Target, a replication protein A C-terminal domain-containing protein from Methanobrevibacter: MINITRNEEVVLNQIKIYAIEYPEGVPVNILRKELGFHEYDLVHILEELQDKGLVVFKDNTAQLSESEKEINTVNSKKDLEELELNQKEKDSYKLIQELVDDRNLVSKYTLEGHLLYGDLELSNFRMYHIILSLQNKGLLKSIDKDDGEYYLLVE

Starting design, a 65-residue minibinder: PSRREKIEDDAELLQETLDKRERRGASEETFRILLRYFREVVDEETYREGKRVFDEFLRRWRARQ

This is the structural model for those sequences.
Amino acid sequence: MINITRNEEVVLNQIKIYAIEYPEGVPVNILRKELGFHEYDLVHILEELQDKGLVVFKDNTAQLSESEKEINTVNSKKDLEELELNQKEKDSYKLIQELVDDRNLVSKYTLEGHLLYGDLELSNFRMYHIILSLQNKGLLKSIDKDDGEYYLLVE
Amino acid sequence: PSRREKIEDDAELLQETLDKRERRGASEETFRILLRYFREVVDEETYREGKRVFDEFLRRWRARQ
């Protein structure tokens, strides 16, 4: 049995949908545009899927691998123990829980300021590495609004 | 942690991430995507240190290909 995150499931399913049209592999640019991932995020997800034997990622294309193993998608809210958060990720998640409003939103400026200059004092790349990990695990989502950029804590 | 320690932590994390990608059999393009992202998210001083780490990594990686 192979455990995948919610974002990995979304990407894998899109590859399955496009596999009919692209039997030699789905171009990464098509996946990125369809799913709206940043280039680095999508490459990261594809590499994780490849490590798990579910996808072949080569020459900027992705195609299904011939795995016979069963797939289990880890739900962020119901299966936190299966998400394997390191200590800095756990501390960051707790801080996010404290900062969100009653809609589970916190502005990018507010959250990143607290992560960089609050008790955790994260470095910039470390902070974004953690944020991307939480997003990939389905715990956090970026939301662009007319009045600014926000993070949503996923329930 | 001091400003210097934060710069060193980011460069060290970049090194660890490059090494992980190498163990996965990543292409040179994948390494360059990581450097572009690193440049987007760090300040100039941190980028200079990370670029030094990246250039050394890429030289050694190319020698093994």

The site has two parts. In one, binder helices 1 and 2 surround target Phe125, while binder Asp9 and Asp10 make polar contacts along target Ser123 to Arg126. In the other, they meet an acidic target helix carrying Glu39, Tyr40, Glu47 and Asp51. All structures and binding outcomes here are computed predictions, not measurements. Residues belong to the binder unless marked as the target's. Each design is made from and compared with the working design, the best so far.

Note: Lys6Arg, Thr30Ile, Glu40Arg and Arg60Glu together are expected to weaken the complex. Beforehand, Lys6 rests against target Glu121 and Ser123, Glu40 hydrogen-bonds to target His38, and the other two make little or no contact. The variant cannot be placed reliably, so the cause stays open.

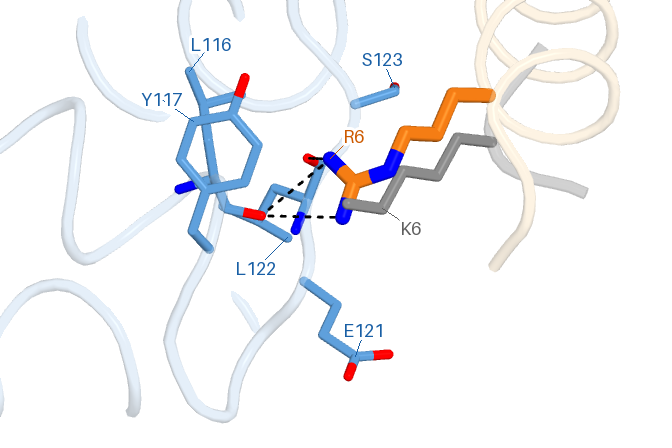
Lys6Arg near target Glu121, Leu122 and Ser123, with the old side chain gray, the new one orange and target residues blue. The close-ups each come from a single predicted structure, whose polar contacts are dashed; a bond that most other predictions lack is treated as absent in the text.

The modelled interaction of the Leu14Val, Val42Ala variant loses strength against the working design. Val14 gains contact with target Phe125, but Ala42 gives up its own, and Asp9 and Asp10 each lose a hydrogen bond. Trimming the side chains around that ring may unsettle the neighbouring polar contacts.

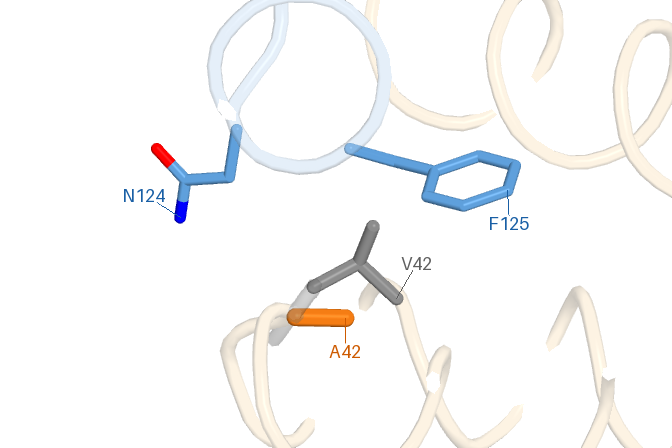
Val42Ala beside target Asn124 and Phe125.

The Thr17Lys, Ser27Asn variant's predicted affinity is roughly maintained. The longer Lys17 hydrogen-bonds to target His129, which threonine only grazes, and Asn27 meets target Asp59, while Asp10 loses its packing against target Ser123. The new contacts bring no clear gain, and the starting sequence remains the working design.

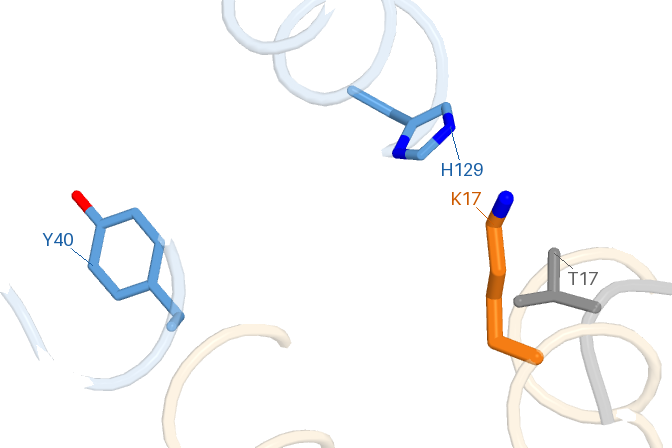
Thr17Lys with target Tyr40 and His129.

What Pro1Met, Lys6Tyr, Thr17Lys and Tyr37Gln do, basically, is boost predicted binding. The Met1 backbone hydrogen-bonds to target Glu121. Tyr6 covers target Leu122 as well as the lysine's old partners, and bonds to the backbone of target Leu116. Lys17 lies against target Phe125 and His129. Gln37 keeps the tyrosine's contacts, adding target Tyr128 and a hydrogen bond to target His129. Side chains that both pack and hydrogen-bond seem to suit this partly polar patch, though no edit is isolated. All four enter the working design.

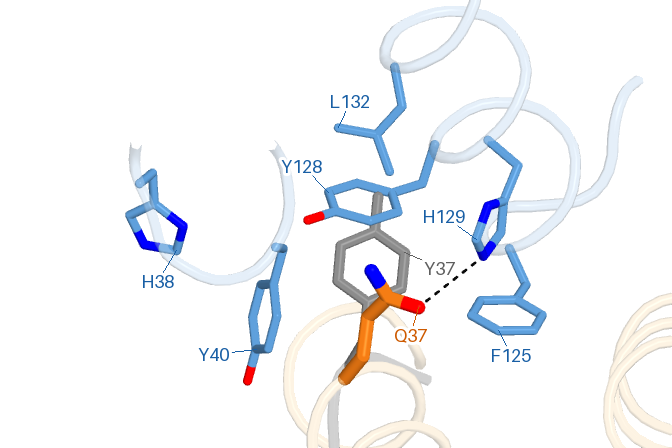
Tyr37Gln among target Tyr40, Phe125, Tyr128 and His129.

Note: Ser27Asn with Thr30Ile is expected to weaken the complex greatly. In the working design, Ser27 hydrogen-bonds to target Asp59 and Thr30 has no steady partner. The variant has no dependable placement, and since Asn27 was tolerated earlier, the contacts offer no simple explanation.

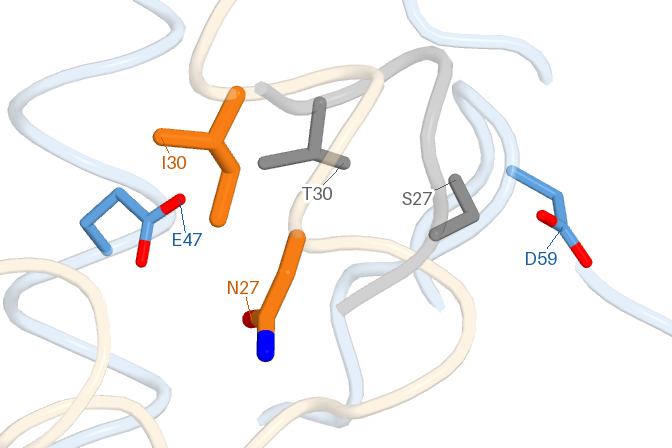
Ser27Asn and Thr30Ile laid onto the working design's pose, near target Glu47 and Asp59.

The Ser27His, Gln37Leu variant's computed interaction loses much of its strength, and its position becomes uncertain. Leucine cannot make the Gln37 hydrogen bond to target His129, and histidine is bulkier than the serine bonded to target Asp59. Either change could be responsible.

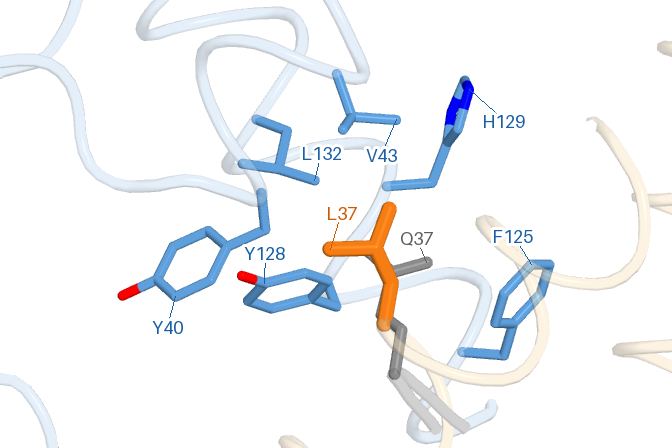
Gln37Leu with target Tyr40, Phe125, Tyr128 and His129.

With Leu13Ile, Arg21His, Arg24Lys and Glu29Asn, predicted affinity decreases sharply. The edits alter the leucine lying on target Phe125 and Arg126, both arginines paired with target Glu47, and a contact with target Asn60. No trustworthy complex emerges to show which matters.

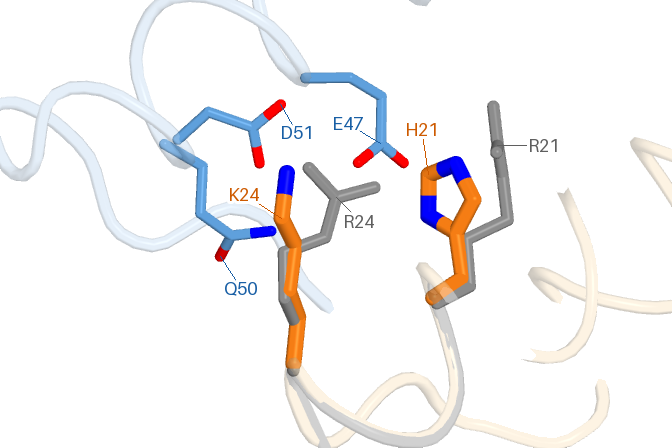
Arg24Lys and Arg21His laid onto the working design's pose, by target Glu47, Gln50 and Asp51.

What Lys17Arg and Val42Ala do is greatly reduce predicted binding. Arg17 hydrogen-bonds to target His129 but leaves target Phe125, and Gln37 loses its contacts with both. Arginine may compete with Gln37 for the histidine. However, Ala42, which gives up only a faint contact here, has now appeared in two poorer designs.

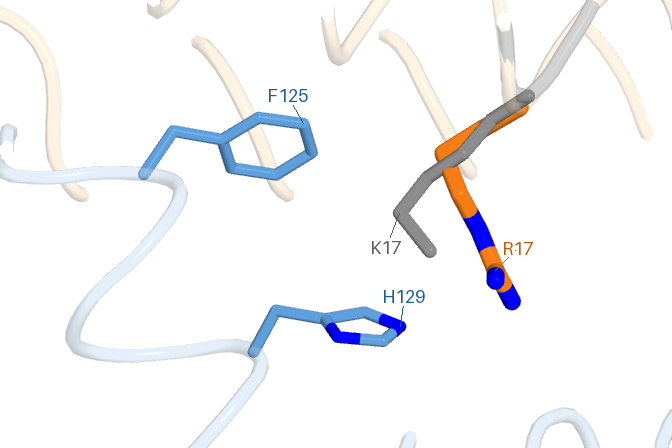
Lys17Arg beside target Phe125 and His129.

Note: Lys17Arg with Gln37Asn is expected to weaken the complex severely. Both original residues touch target Phe125 and His129. Asparagine keeps the amide but is one carbon shorter, so it may fall short of the histidine, although there is no reliable structure to check.

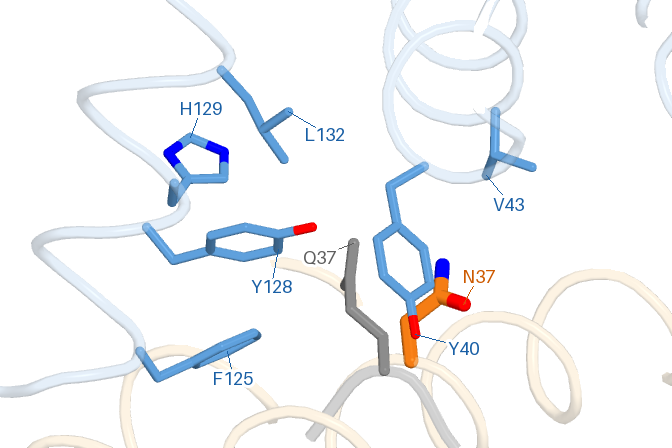
Gln37Asn among target Tyr40, Phe125, Tyr128 and His129.

The modelled interaction of the Asp9Asn, Glu40Ile variant is far weaker than the working design's, with no settled placement. Asn9 lacks the charge for the salt bridge to target Arg126, and the Ile40 side chain cannot hydrogen-bond to target Tyr40. Both losses are plausible causes.

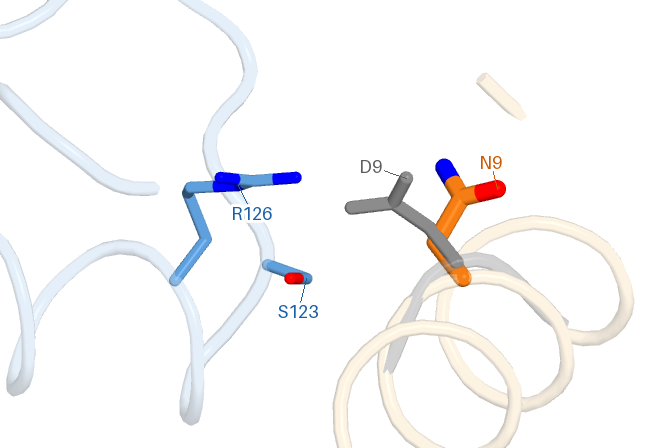
Asp9Asn with target Ser123 and Arg126.

The Leu14Phe, Arg24Met variant's predicted affinity decreases steeply. Phe14 touches target Phe125 as leucine does, while Met24 keeps contact with target Gln50 but loses the salt bridges to target Glu47 and Asp51. The cost could lie in the lost charge or in fitting a larger ring at position 14.

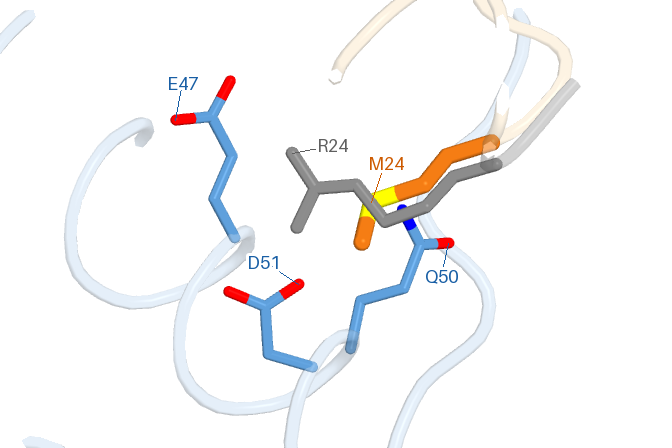
Arg24Met near target Glu47, Gln50 and Asp51.

What Asp10Ser and Gln37Leu do is cut predicted binding heavily, leaving no convincing complex. Asp10 hydrogen-bonds to target Ser123 and the backbone of target Asn124 to Arg126. A carboxylate suits the exposed amides at the start of a helix, and serine probably cannot replace it. Leu37 again removes the bond to target His129, so the effects cannot be separated.

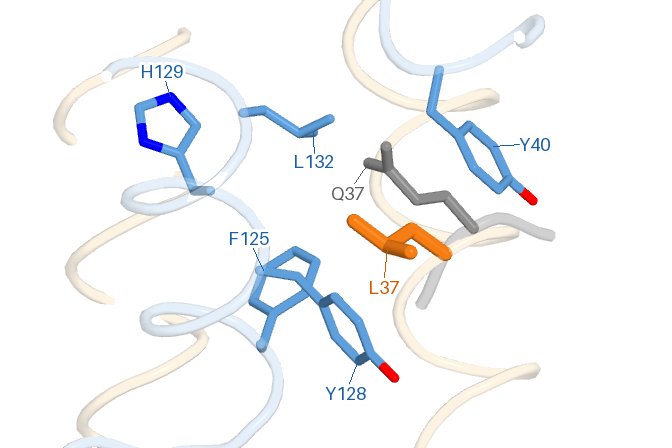
Gln37Leu beside target Tyr40, Phe125, Tyr128 and His129.

Note: Met1Asn, Leu13Val, Glu40Ile and Val42Tyr are expected to leave the complex much weaker. The original residues meet target Glu121, Phe125, Arg126 and Tyr40. Val13 may cover target Phe125 less well and Tyr42 may crowd it, but the variant's placement is too uncertain to tell.

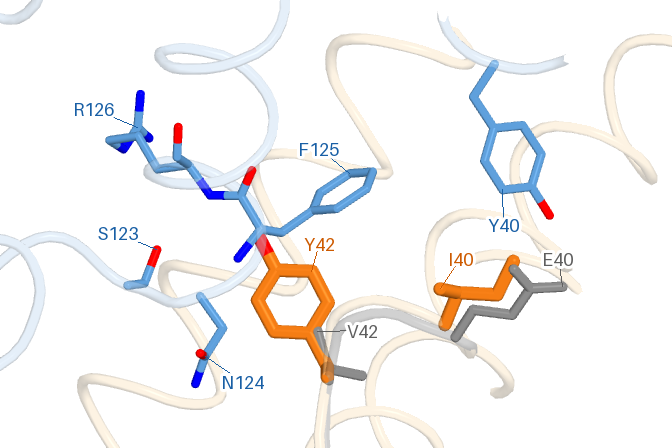
Glu40Ile and Val42Tyr laid onto the working design's pose, near target Tyr40, Asn124 and Phe125.

The computed interaction of the Asp9Thr, Leu13Trp, Arg21Tyr, Val41Met variant loses a great deal of strength. The edits remove the charges paired with target Arg126 and Glu47 and enlarge two side chains that touch target Phe125. Crowding is possible, but no clear binding mode is found.

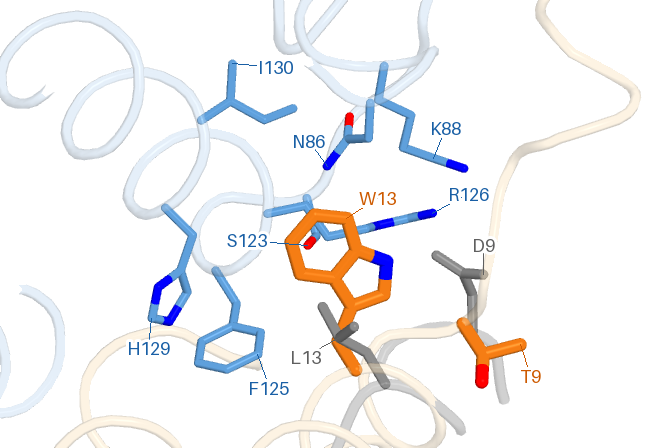
Leu13Trp and Asp9Thr with target Ser123, Phe125, Arg126 and His129.

The Arg24Met, Glu40Arg variant's predicted affinity increases. Met24 trades its salt bridges for packing along target Glu47 and Gln50, with a backbone hydrogen bond to the latter. Arg40 bonds to target His38 in place of target Tyr40, and its positive charge may suit nearby target Glu39. Each edit appeared earlier in a poorer design, so context matters, and Phe14 now looks the likelier problem in the Leu14Phe, Arg24Met pair. Met24 and Arg40 join the working design.

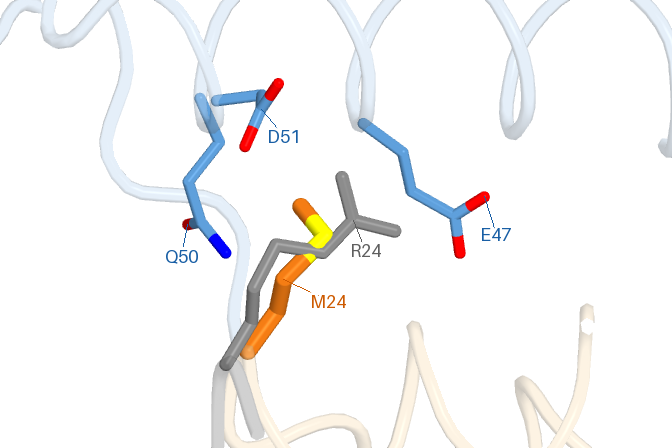
Arg24Met alongside target Glu47, Gln50 and Asp51.

What Ser27Asn and Thr30Ile do on this background is, once more, reduce predicted binding drastically. Ser27 now has no steady partner, and Thr30 only brushes target Val43, Glu47 and Phe57. These sparse contacts do not explain why the variant cannot be placed reliably.

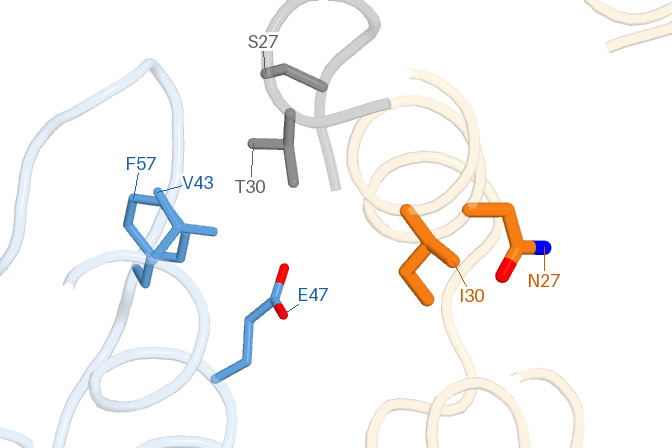
Thr30Ile and Ser27Asn laid onto the working design's pose, by target Val43, Glu47 and Phe57.

Note: Arg21Leu with Thr30Ile is expected to strengthen the complex. Leu21 gives up the salt bridge to target Glu47 and the hydrogen bond to target Tyr40, while Ile30 settles against target Val28, Val43 and Asn60. Met24 reaches target Phe57, and Gly25 and Ser27 pair backbone to backbone with target Asp59. Every earlier Ile30 design retained Arg21, which suggests that the smaller leucine lets this end of the binder close onto a hydrophobic patch. Both edits are carried forward.

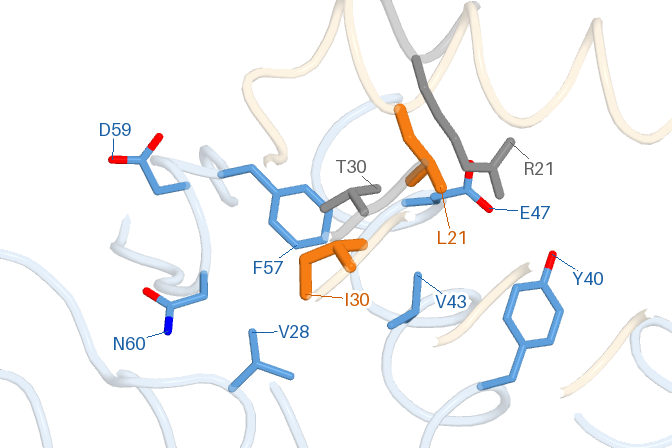
Thr30Ile and Arg21Leu among target Val28, Val43, Glu47, Phe57 and Asn60.

The modelled interaction of the Asp9Asn, Arg36Ala variant falls far below the working design's. The salt bridges from Asp9 to target Arg126 and from Arg36 to target Glu39 disappear, neither replacement holds a contact, and the binder sits differently. One or both charge pairs probably help set its orientation.

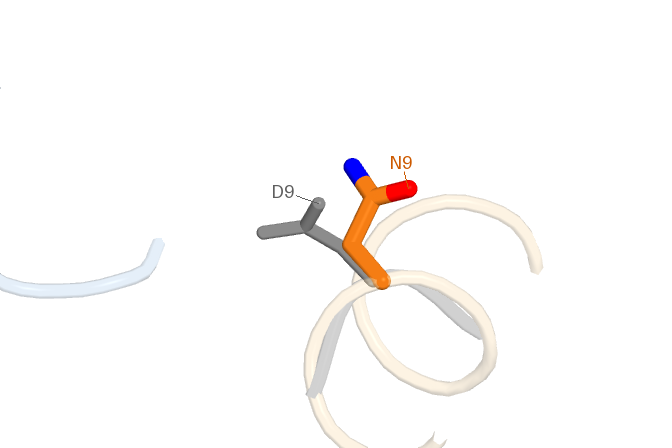
Asp9Asn with the old binder laid onto the new pose, where no target residue is near enough to draw.

The best design overall carries Pro1Met, Lys6Tyr, Thr17Lys, Arg21Leu, Arg24Met, Thr30Ile, Tyr37Gln and Glu40Arg. It is predicted to bind far better than the start, with a confidently modelled interface.

Final sequence: MSRREYIEDDAELLQEKLDKLERMGASEEIFRILLRQFRRVVDEETYREGKRVFDEFLRRWRARQ

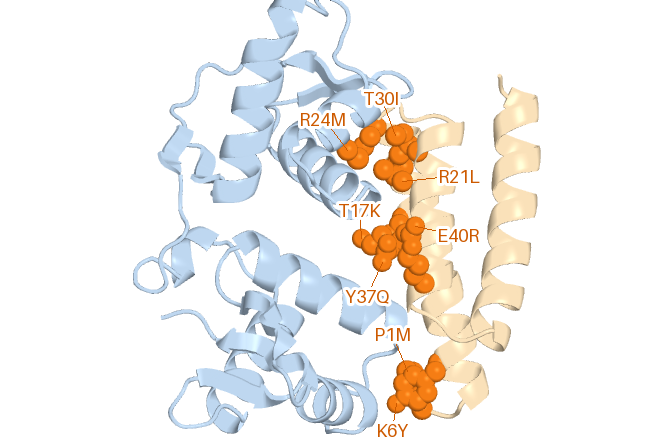
The whole final complex, target pale blue and binder pale orange, with side chains that differ from the start as orange spheres.

Around target Phe125, the predictions favor a hydrophobic cradle of Leu13, Leu34, Phe38 and Val41, edged by two carboxylates: Asp9 for target Ser123 and Arg126, and Asp10 for the start of the target helix. Beside it they favor side chains that combine packing with a polar tip, namely Tyr6 at target Leu122 and Ser123, Lys17 at target His129, and Gln37 at target Tyr40 and Tyr128.

On the other part of the site, they favor Arg36 and Arg40 facing target Glu39, but a nonpolar group of Leu21, Met24 and Ile30 toward target Val28, Val43 and Phe57, despite the acids nearby. The binder's loop backbone then pairs with target Asp59.

The changes to avoid, all judged in combination with other edits, are neutralizing Asp9 or Asp10, replacing Leu13 or Leu14, changing Gln37 to leucine or asparagine, introducing Arg17 or Ala42, and installing Ile30 while Arg21 remains.